Researcher: The target is a SnoaL-like domain-containing protein from Actinomycetes.

Target sequence: MREEIVEALAEVASALDRRDWEALGASFTDDAEGYSASGRDAIVAVVRAHLGGCGPSQHLLGNHRIEIDGDTARSLTYGRVHHVAADGDAVYECFGEYDDRWVRSPGGWRLTRRVFTVSYELGDRAVLQPG

Starting nanobody sequence: QLQLVESGGGLVQAGGSLRLSCTASGFTAEMGWFRQGPGKEREFVASIIWNGGSTYYADSVKGRFTISRDNAKNTLYLQMNSLKSEDTAVYYCAAAGLFGSVGTGNGVYWGKGTRVTVSS

This is the structural model for those sequences.
């Protein structure tokens, strides 16, 4: 049960880094909220607008705290996210915590709500400019 | 860097109205307004997410202020009606994207502010 949530978190992080928009969308419920958006398609649109035009990234997760109550769950996870600009020189790192809400479905755990709280950042935030 | 430029501030009598604008230099997911009155801490006023029109308001402005955005122009608006002397403040545009939250002020970009003065 805990291991399933940890694997689901890793799949979301991998989808983000791979720019796999279909896999990213599949990790959310249709009416999910996150990334300052409401609904699966809107969430993917916001993420794509920021990440689709930048270079490599890595979402490294750890220090998981997971509470499971039947078919729902909450996870708190540290995130260290590194981004490189498309032209290769500028970098941006963001450190914070994902506060995630989950529901069990036939295909696995899906996010219903995701909030990332920034602890601190390094580098050039312009790396994440849409384009 | 993402830049936010506010406009529309000014002097207005109590009971009057003003419309603030904020133009962003690029895409933003959540945008909103904070304000800082004389001798007070900066406080949240209102926010709006990129899609769907979901809006959030501080209790002190509910029913009097309306937040909106024009995504084609990257422009945020605050329609302020029934203004009170307590609304006197510098109003700051705020924006968050992939990270952070306007409601908490965490991980946001800030504008320089526009002054609103409500006279009795």
């Amino acid at each position: 049960m805990r291991e399933e949530i940890v694997e689901a978190l890793a799949e979301v992080a991998s989808a983000l880094d791979r720019r796999d928009w279909e896999a990213l969308g599949a990790s959310f419920t249709d009416d999910a909220e996150g990334y300052s958006a409401s609904g699966r398609d809107a969430i993917v649109a916001v993420v794509r607008a920021h990440l689709g035009g930048c270079g490599p990234s890595q979402h490294l997760l750890g220090n998981h705290r997971i509470e499971i109550d039947g078919d729902t769950a909450r996870s708190l996870t540290y995130g260290r996210v590194h981004h490189v600009a498309a032209d290769g020189d500028a970098v941006y790192e963001c450190f914070g915590e994902y506060d995630d809400r989950w529901v069990r479905s036939p295909g696995g755990w899906r996010l219903t709500r995701r909030v990332f709280t920034v602890s601190y950042e390094l580098g050039d935030r312009a790396v994440l400019q849409p384009g | 860097q993402l830049q936010l430029v506010e406009s529309g501030g000014g002097l207005v009598q109590a009971g009057g109205s003003l419309r603030l604008s904020c133009t962003a230099s690029g895409f933003t997911a959540e945008m909103g307004w904070f304000r800082q009155g004389p001798g007070k801490e900066r406080e949240f006023v209102a926010s709006i997410i990129w899609n769907g029109g979901s809006t959030y308001y501080a209790d002190s402005v509910k029913g009097r202020f309306t937040i909106s955005r024009d995504n084609a122009k990257n422009t945020l608006y605050l329609q302020m009606n029934s203004l009170k002397s307590e609304d006197t403040a510098v109003y700051y545009c705020a924006a968050a994207g992939l990270f952070g939250s306007v409601g908490t002020g965490n991980g946001v970009y800030w504008g320089k502010g526009t002054r609103v003065t409500v006279s009795s």

Modeller: All structures and binding outcomes here are computed predictions, with no measurements behind them.

Researcher: In the binder, L98 lies against target Y35, V47, H50 and L51, and the V108 backbone hydrogen-bonds to target R125. What would you expect L98Y+V108Y to do to binding?

Modeller: Probably weaken it greatly. No reliable bound structure emerges. Tyrosine may be too bulky for the space leucine fills, though either mutation could be responsible.

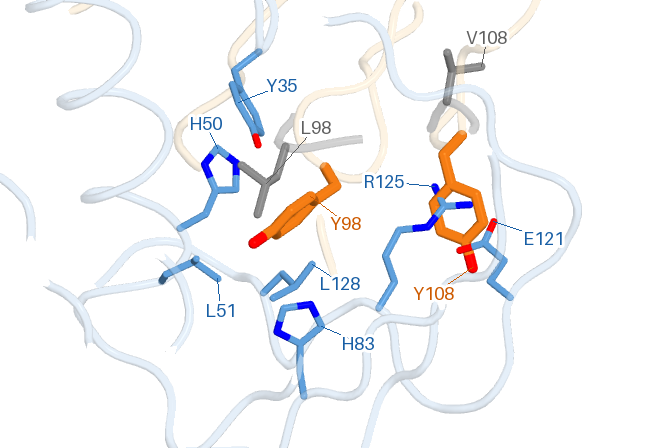
L98Y+V108Y overlaid on the earlier pose, with old side chains gray, new ones orange, and target residues including Y35, H50 and R125 blue. Here and below, any dashes link polar atoms that lie close in one sampled model; the discussion ignores those that don't recur across predictions.

Researcher: Binder F27 rests on target V46, A49, H50 and P130. Is predicted binding better after F27Y, or not?

Modeller: It's much worse, and the binder's placement becomes uncertain. Tyrosine adds only a hydroxyl, which suggests that the ring's tip has little room or no suitable polar partner.

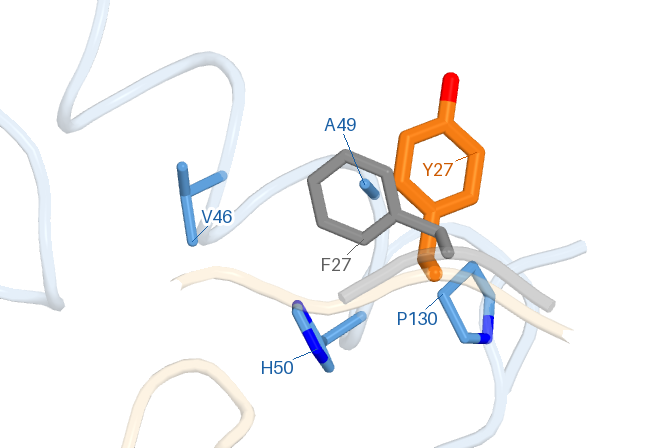
F27Y overlaid on the earlier pose, beside target V46, A49, H50 and P130.

Researcher: Binder N106 touches target T117 and V118, hydrogen-bonding to the latter's backbone, while binder Y109 leans on target R125. Is binding preserved, improved or reduced following N106P+Y109D?

Modeller: Reduced, in the prediction, with no dependable structure to inspect. Proline cannot replace asparagine's side-chain hydrogen bond and aspartate lacks tyrosine's broad ring, so both may contribute.

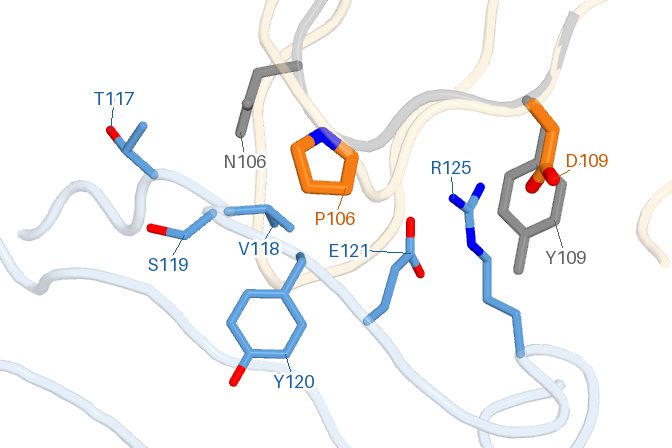
N106P+Y109D overlaid on the earlier pose, near target T117, V118 and R125.

Researcher: Binder L98 occupies the patch around target Y35 and V47, and binder G100 grazes target S36, F116 and V118. Is L98E+G100Y a stronger binder than the running best?

Modeller: No, it is predicted to be far weaker, and its contacts are unresolved. Burying a charge among hydrophobic groups is usually costly, and a ring may not fit where glycine sits.

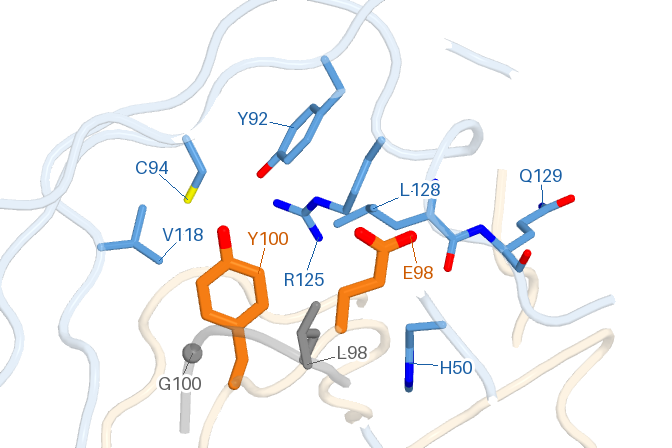
L98E+G100Y overlaid on the earlier pose, with target H50, Y92, C94 and V118.

Researcher: Binder G97 brushes target Y35, S36 and H50, and binder Y109 contacts target R125. Verdict on G97H+Y109D?

Modeller: Detrimental, as modelled. The binding arrangement is unclear. Histidine might crowd the loop beside binder L98, but its effect cannot be separated from that of Y109D.

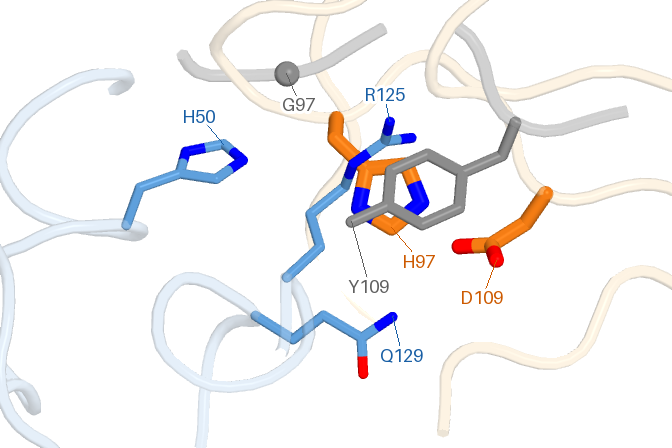
G97H+Y109D with target H50, R125 and Q129.

Researcher: Binder I49 sits against target S36 and A37. What would you expect from I49N?

Modeller: Probably much stronger binding, and this design becomes the running best. N49 stays against target S36 and hydrogen-bonds to target S38. The backbones of binder E30 and W50 gain hydrogen bonds to target S36, and W50 also packs against it, although binder L98 loses target L51. A small amide seems to suit this serine-bearing loop better than a hydrocarbon, which offers it no hydrogen bond.

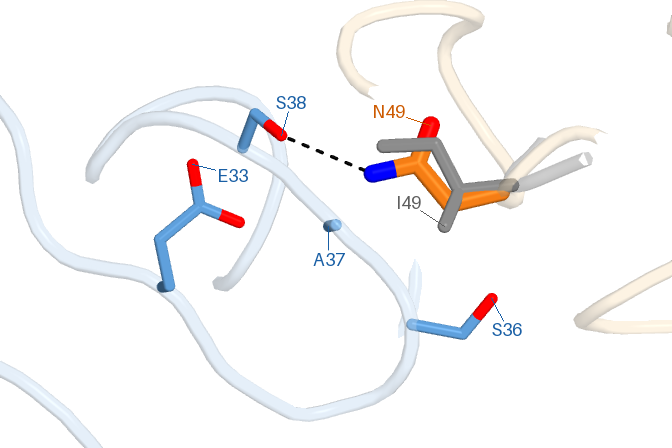
I49N with target E33, S36, A37 and S38.

Researcher: With I49N carried forward, binder W50 covers target S36, A45 and V46 and hydrogen-bonds to S36 through its backbone. Is predicted binding better after W50N?

Modeller: No, it's worse. N50 meets target A37 and bonds to the target S38 backbone. The binder shifts, and its F27 trades target H50 and P130 for A45. The large indole probably helps seat the binder on the target helix.

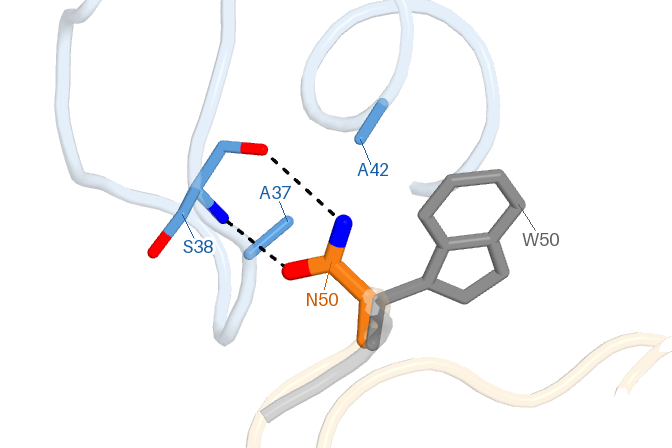
W50N near target A37, S38 and A42, with the old binder overlaid on the new pose.

Researcher: Beside W50 and its helix contacts, binder N51 touches target A37, S38 and A42 and bonds to the S38 backbone. Does W50Y+N51R preserve, improve or reduce binding?

Modeller: It sharply reduces predicted binding and leaves no trustworthy pose. Arginine may be too long to reproduce asparagine's close hydrogen bond, and tyrosine may cover the helix less well.

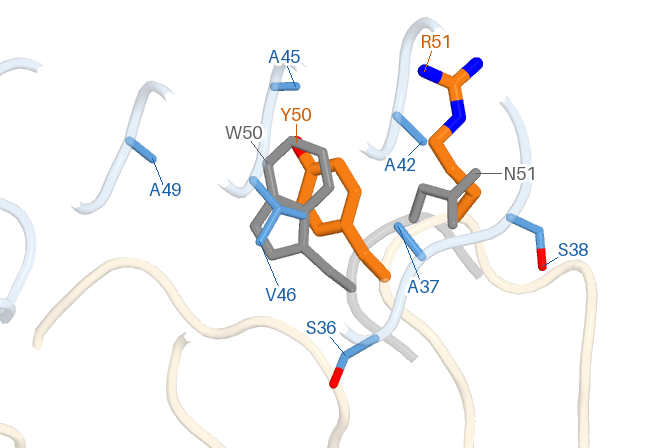
W50Y+N51R with target S36, S38, A42, A45 and V46.

Researcher: The backbone of binder E30 bonds to target S36, and binder G53 just reaches target S38. Is E30R+G53L stronger than the running best?

Modeller: No, far weaker by prediction. The complex is too uncertain to explain why, though both mutations add bulk near the same target loop.

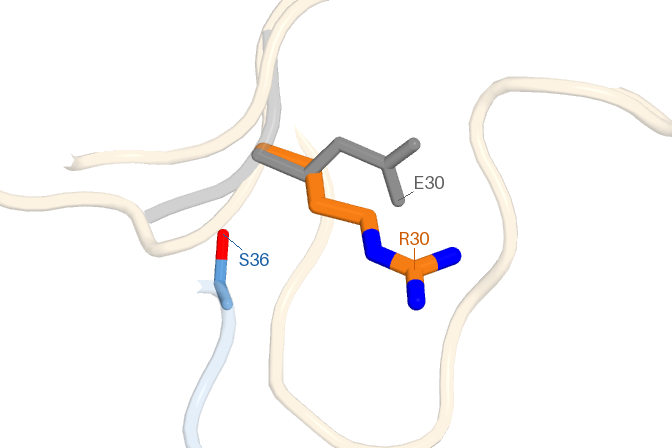
E30R overlaid on the earlier pose, beside target S36.

Researcher: Binder W50 still spans target S36, A45 and V46. Verdict on W50Q?

Modeller: Detrimental to predicted binding. Q50 keeps the backbone pairing with target S36 and touches V46, but not A45. Hydrogen bonds from binder E30 and S54 to the target loop also disappear. A flexible amide seems a poor substitute for a broad, flat ring.

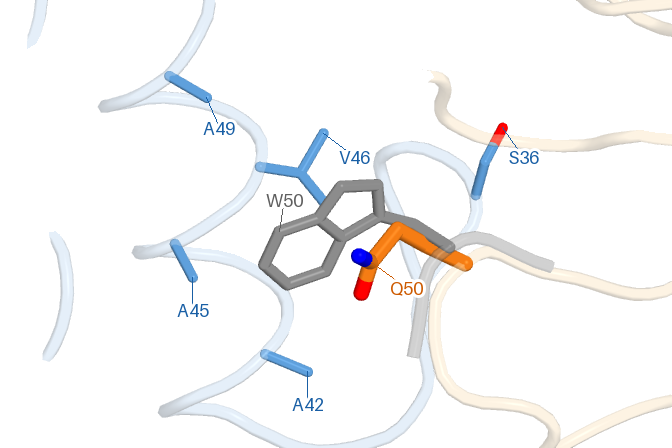
W50Q with target S36, A45 and V46.

Researcher: Neither A96 nor S101 of the binder contacts the target consistently. What would you expect A96N+S101T to do, if anything?

Modeller: Probably strengthen binding, so both join I49N in the running best. N96 only skims target S36, and T101 only skims target V115. Elsewhere, binder G100 gains a backbone-to-backbone hydrogen bond with target F116 and binder N106 gains contact with target T117, while binder E30 and W50 give up some interactions with target S36. The benefit may come indirectly through loop shape, and neither mutation can be credited alone.

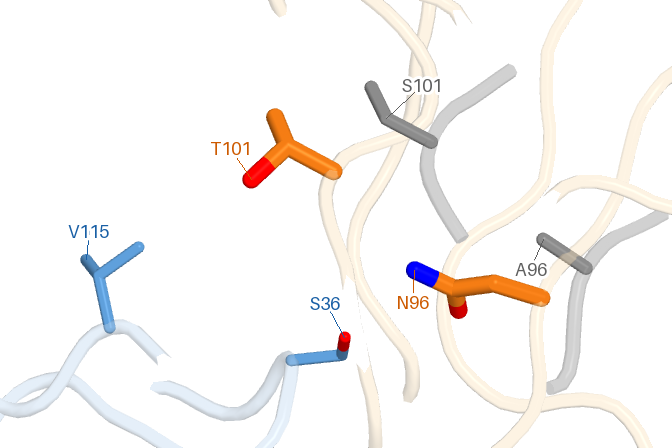
A96N+S101T with target S36 and V115.

Researcher: Binder N49 touches target S36 and bonds to S38, while binder Y109 lies on target R125. Is predicted binding better after N49Y+Y109D, or not?

Modeller: It's much worse. D109 forms a salt bridge with target R125, but Y49 rests on target S36 and A37 without the S38 bond. Binder W50 and N51 also lose their hydrogen bonds to that loop's backbone. Disrupting this network plausibly outweighs anything the salt bridge offers.

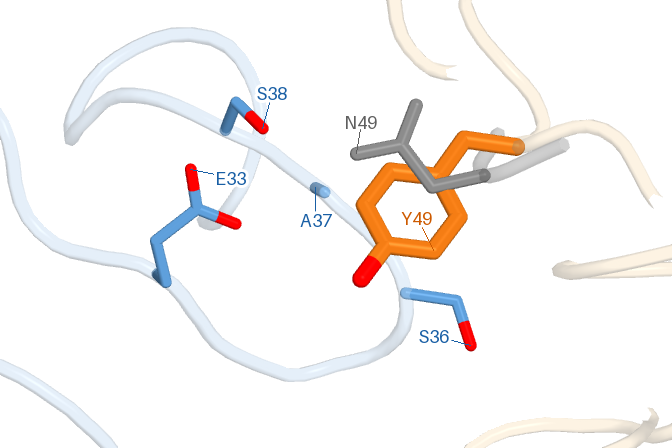
N49Y with target E33, S36, A37 and S38.

Researcher: Binder F99 nestles among target C94, F116, V118 and L128. Is binding preserved, improved or reduced following F99I?

Modeller: Greatly reduced, as computed, with no convincing placement of the binder. Hydrophobicity alone appears insufficient here, as the shorter, branched isoleucine probably cannot fill the space a phenyl ring reaches.

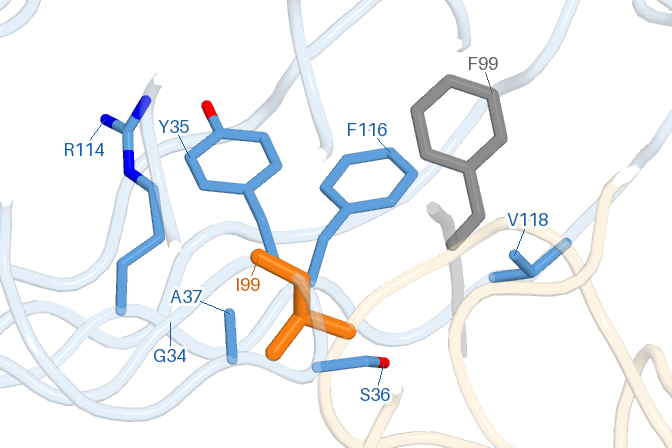
F99I overlaid on the earlier pose, with target Y35, S36, F116 and V118.

Researcher: Binder W50 now contacts target A45 and V46 and pairs backbones with target S36. Is W50A stronger than the running best?

Modeller: No, it is predicted to be weaker. A50 retains the backbone pairing but loses the helix contacts. Binder N96 gains a bond to target S36 and binder L98 regains target L51, apparently too little to replace the indole's packing.

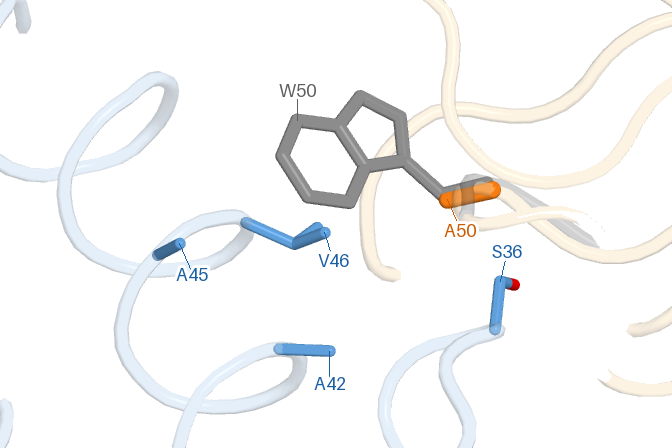
W50A with target S36, A42, A45 and V46.

Researcher: Binder E30 only grazes target S36, whereas binder N106 lies along target T117 and V118 and bonds to the V118 backbone. Verdict on E30A+N106R?

Modeller: Detrimental, by prediction. A30 still grazes target S36, but R106 finds no lasting partner. Binder F99 loses target C94, and binder G100 loses its bond to target F116. These losses point toward position 106, though the design does not isolate it.

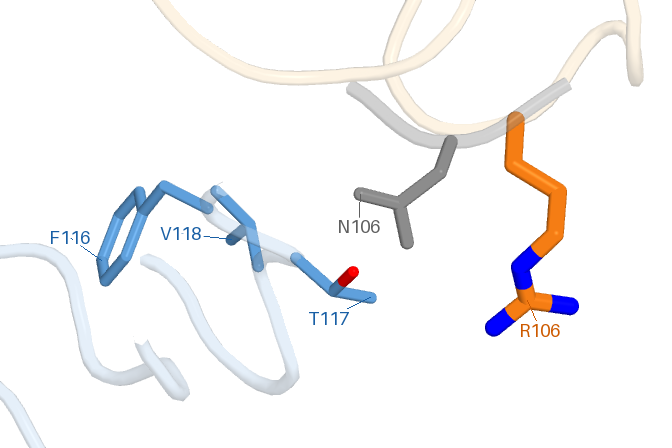
N106R with target F116, T117 and V118.

Researcher: Binder W50 covers target A45 and V46, and binder F99 meets target C94, F116, V118 and L128. What would you expect from W50S+F99Y?

Modeller: Probably much weaker binding. S50 hydrogen-bonds to the target S36 backbone but leaves the helix. Y99 stays in the pocket and bonds to target H83, while binder G100 and S54 lose their bonds to target F116 and S38, respectively. The new hydrogen bonds seem not to repay these losses, and the hydroxyl's own effect remains unclear.

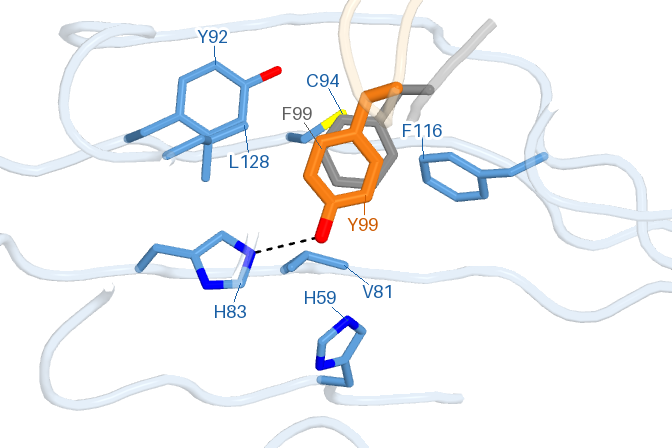
F99Y with target H83, Y92, C94, F116 and L128.

Researcher: Binder N96 lightly touches target S36, as binder G107 does target V118 and R125. Is predicted binding better after N96Y+G107A?

Modeller: No, it's far worse, and no well-defined complex results. The loop may lack room for a ring at 96, or need glycine's backbone freedom at 107.

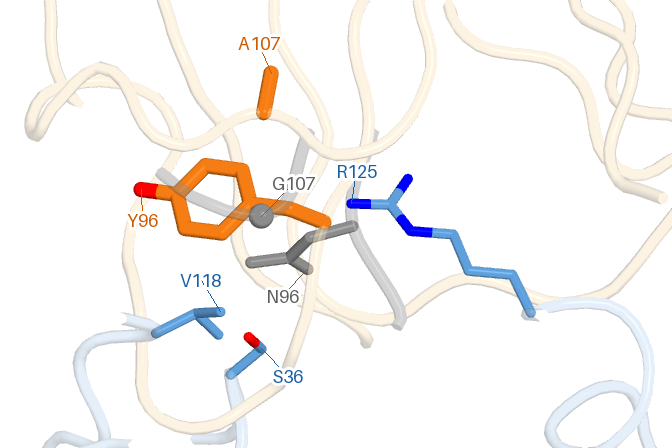
N96Y+G107A overlaid on the earlier pose, near target S36, V118 and R125.

Researcher: Binder F27 contacts target V46, A49, H50 and P130, with its backbone bonded to target Q129, and binder E30 brushes target S36. Does F27H+E30G preserve, improve or reduce binding?

Modeller: It improves predicted binding, and both mutations are kept. H27 retains the target H50 and Q129 interactions and hydrogen-bonds to the target A49 backbone, while G30 remains marginal. Binder L2 gains target Q129, binder W50 gains target A42, and binder N96 bonds to target S36. Histidine may supply a polar group without tyrosine's extra length, though glycine at 30 could also help the loop settle.

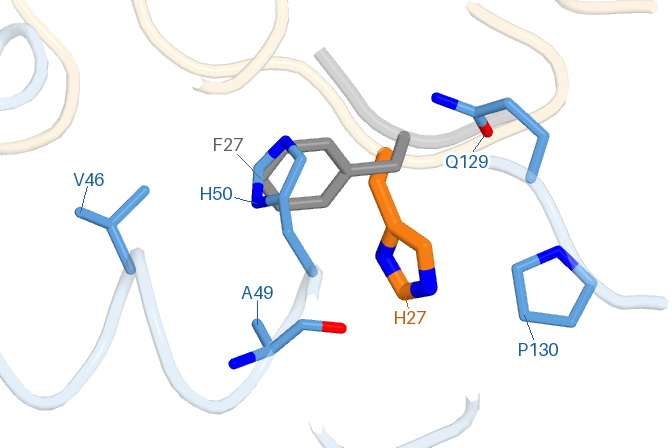
F27H with target V46, A49, H50, Q129 and P130.

Researcher: Which design is best overall?

Modeller: The one carrying F27H+E30G+I49N+A96N+S101T. It is predicted to bind far better than the start, with a confidently modelled interface.

Its sequence: QLQLVESGGGLVQAGGSLRLSCTASGHTAGMGWFRQGPGKEREFVASINWNGGSTYYADSVKGRFTISRDNAKNTLYLQMNSLKSEDTAVYYCAANGLFGTVGTGNGVYWGKGTRVTVSS

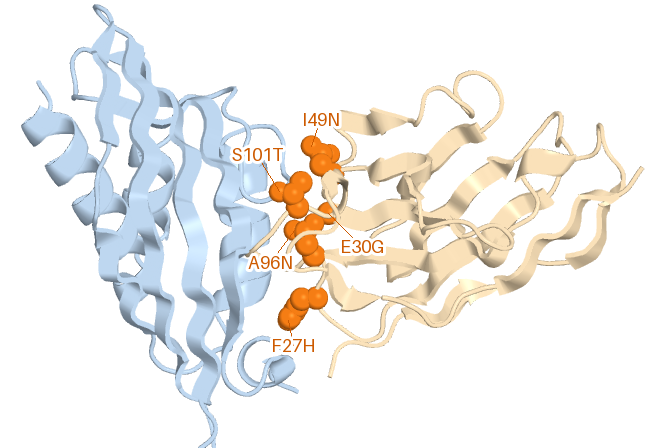
The whole final complex, with the target pale blue, the binder pale orange and side chains that differ from the start as orange spheres.

Researcher: What does this target want from a binder?

Modeller: The predictions favor well-fitted hydrophobic anchors surrounded by compact hydrogen-bonding residues. Binder F99 fills the pocket of target V81, Y92, C94, F116 and L128, and binder W50 covers target A42, A45 and V46. Single mutations support a large aromatic at both positions. Binder L98 fits against target Y35, V47, H50 and L51, although its replacements appear only in pairs.

Along the target loop from S36 to S38, the predictions favor binder asparagines, most clearly at 49 and more tentatively at 51 and 96. Binder N106 and the G100 backbone secure the target strand from F116 to V118. Histidine at binder 27 is favored together with glycine at 30, as is threonine at 101 with asparagine at 96.

In the binder, the predictions argue against shrinking W50, putting isoleucine at 99 or putting tyrosine at 27. Paired mutations also caution against charge or bulk at 98, replacing the interface asparagines, and enlarging the glycines at 53, 97, 100 and 107. Every design with Y109D fares worse, even when it forms a salt bridge, so an attractive new contact has to be weighed against what the whole design loses.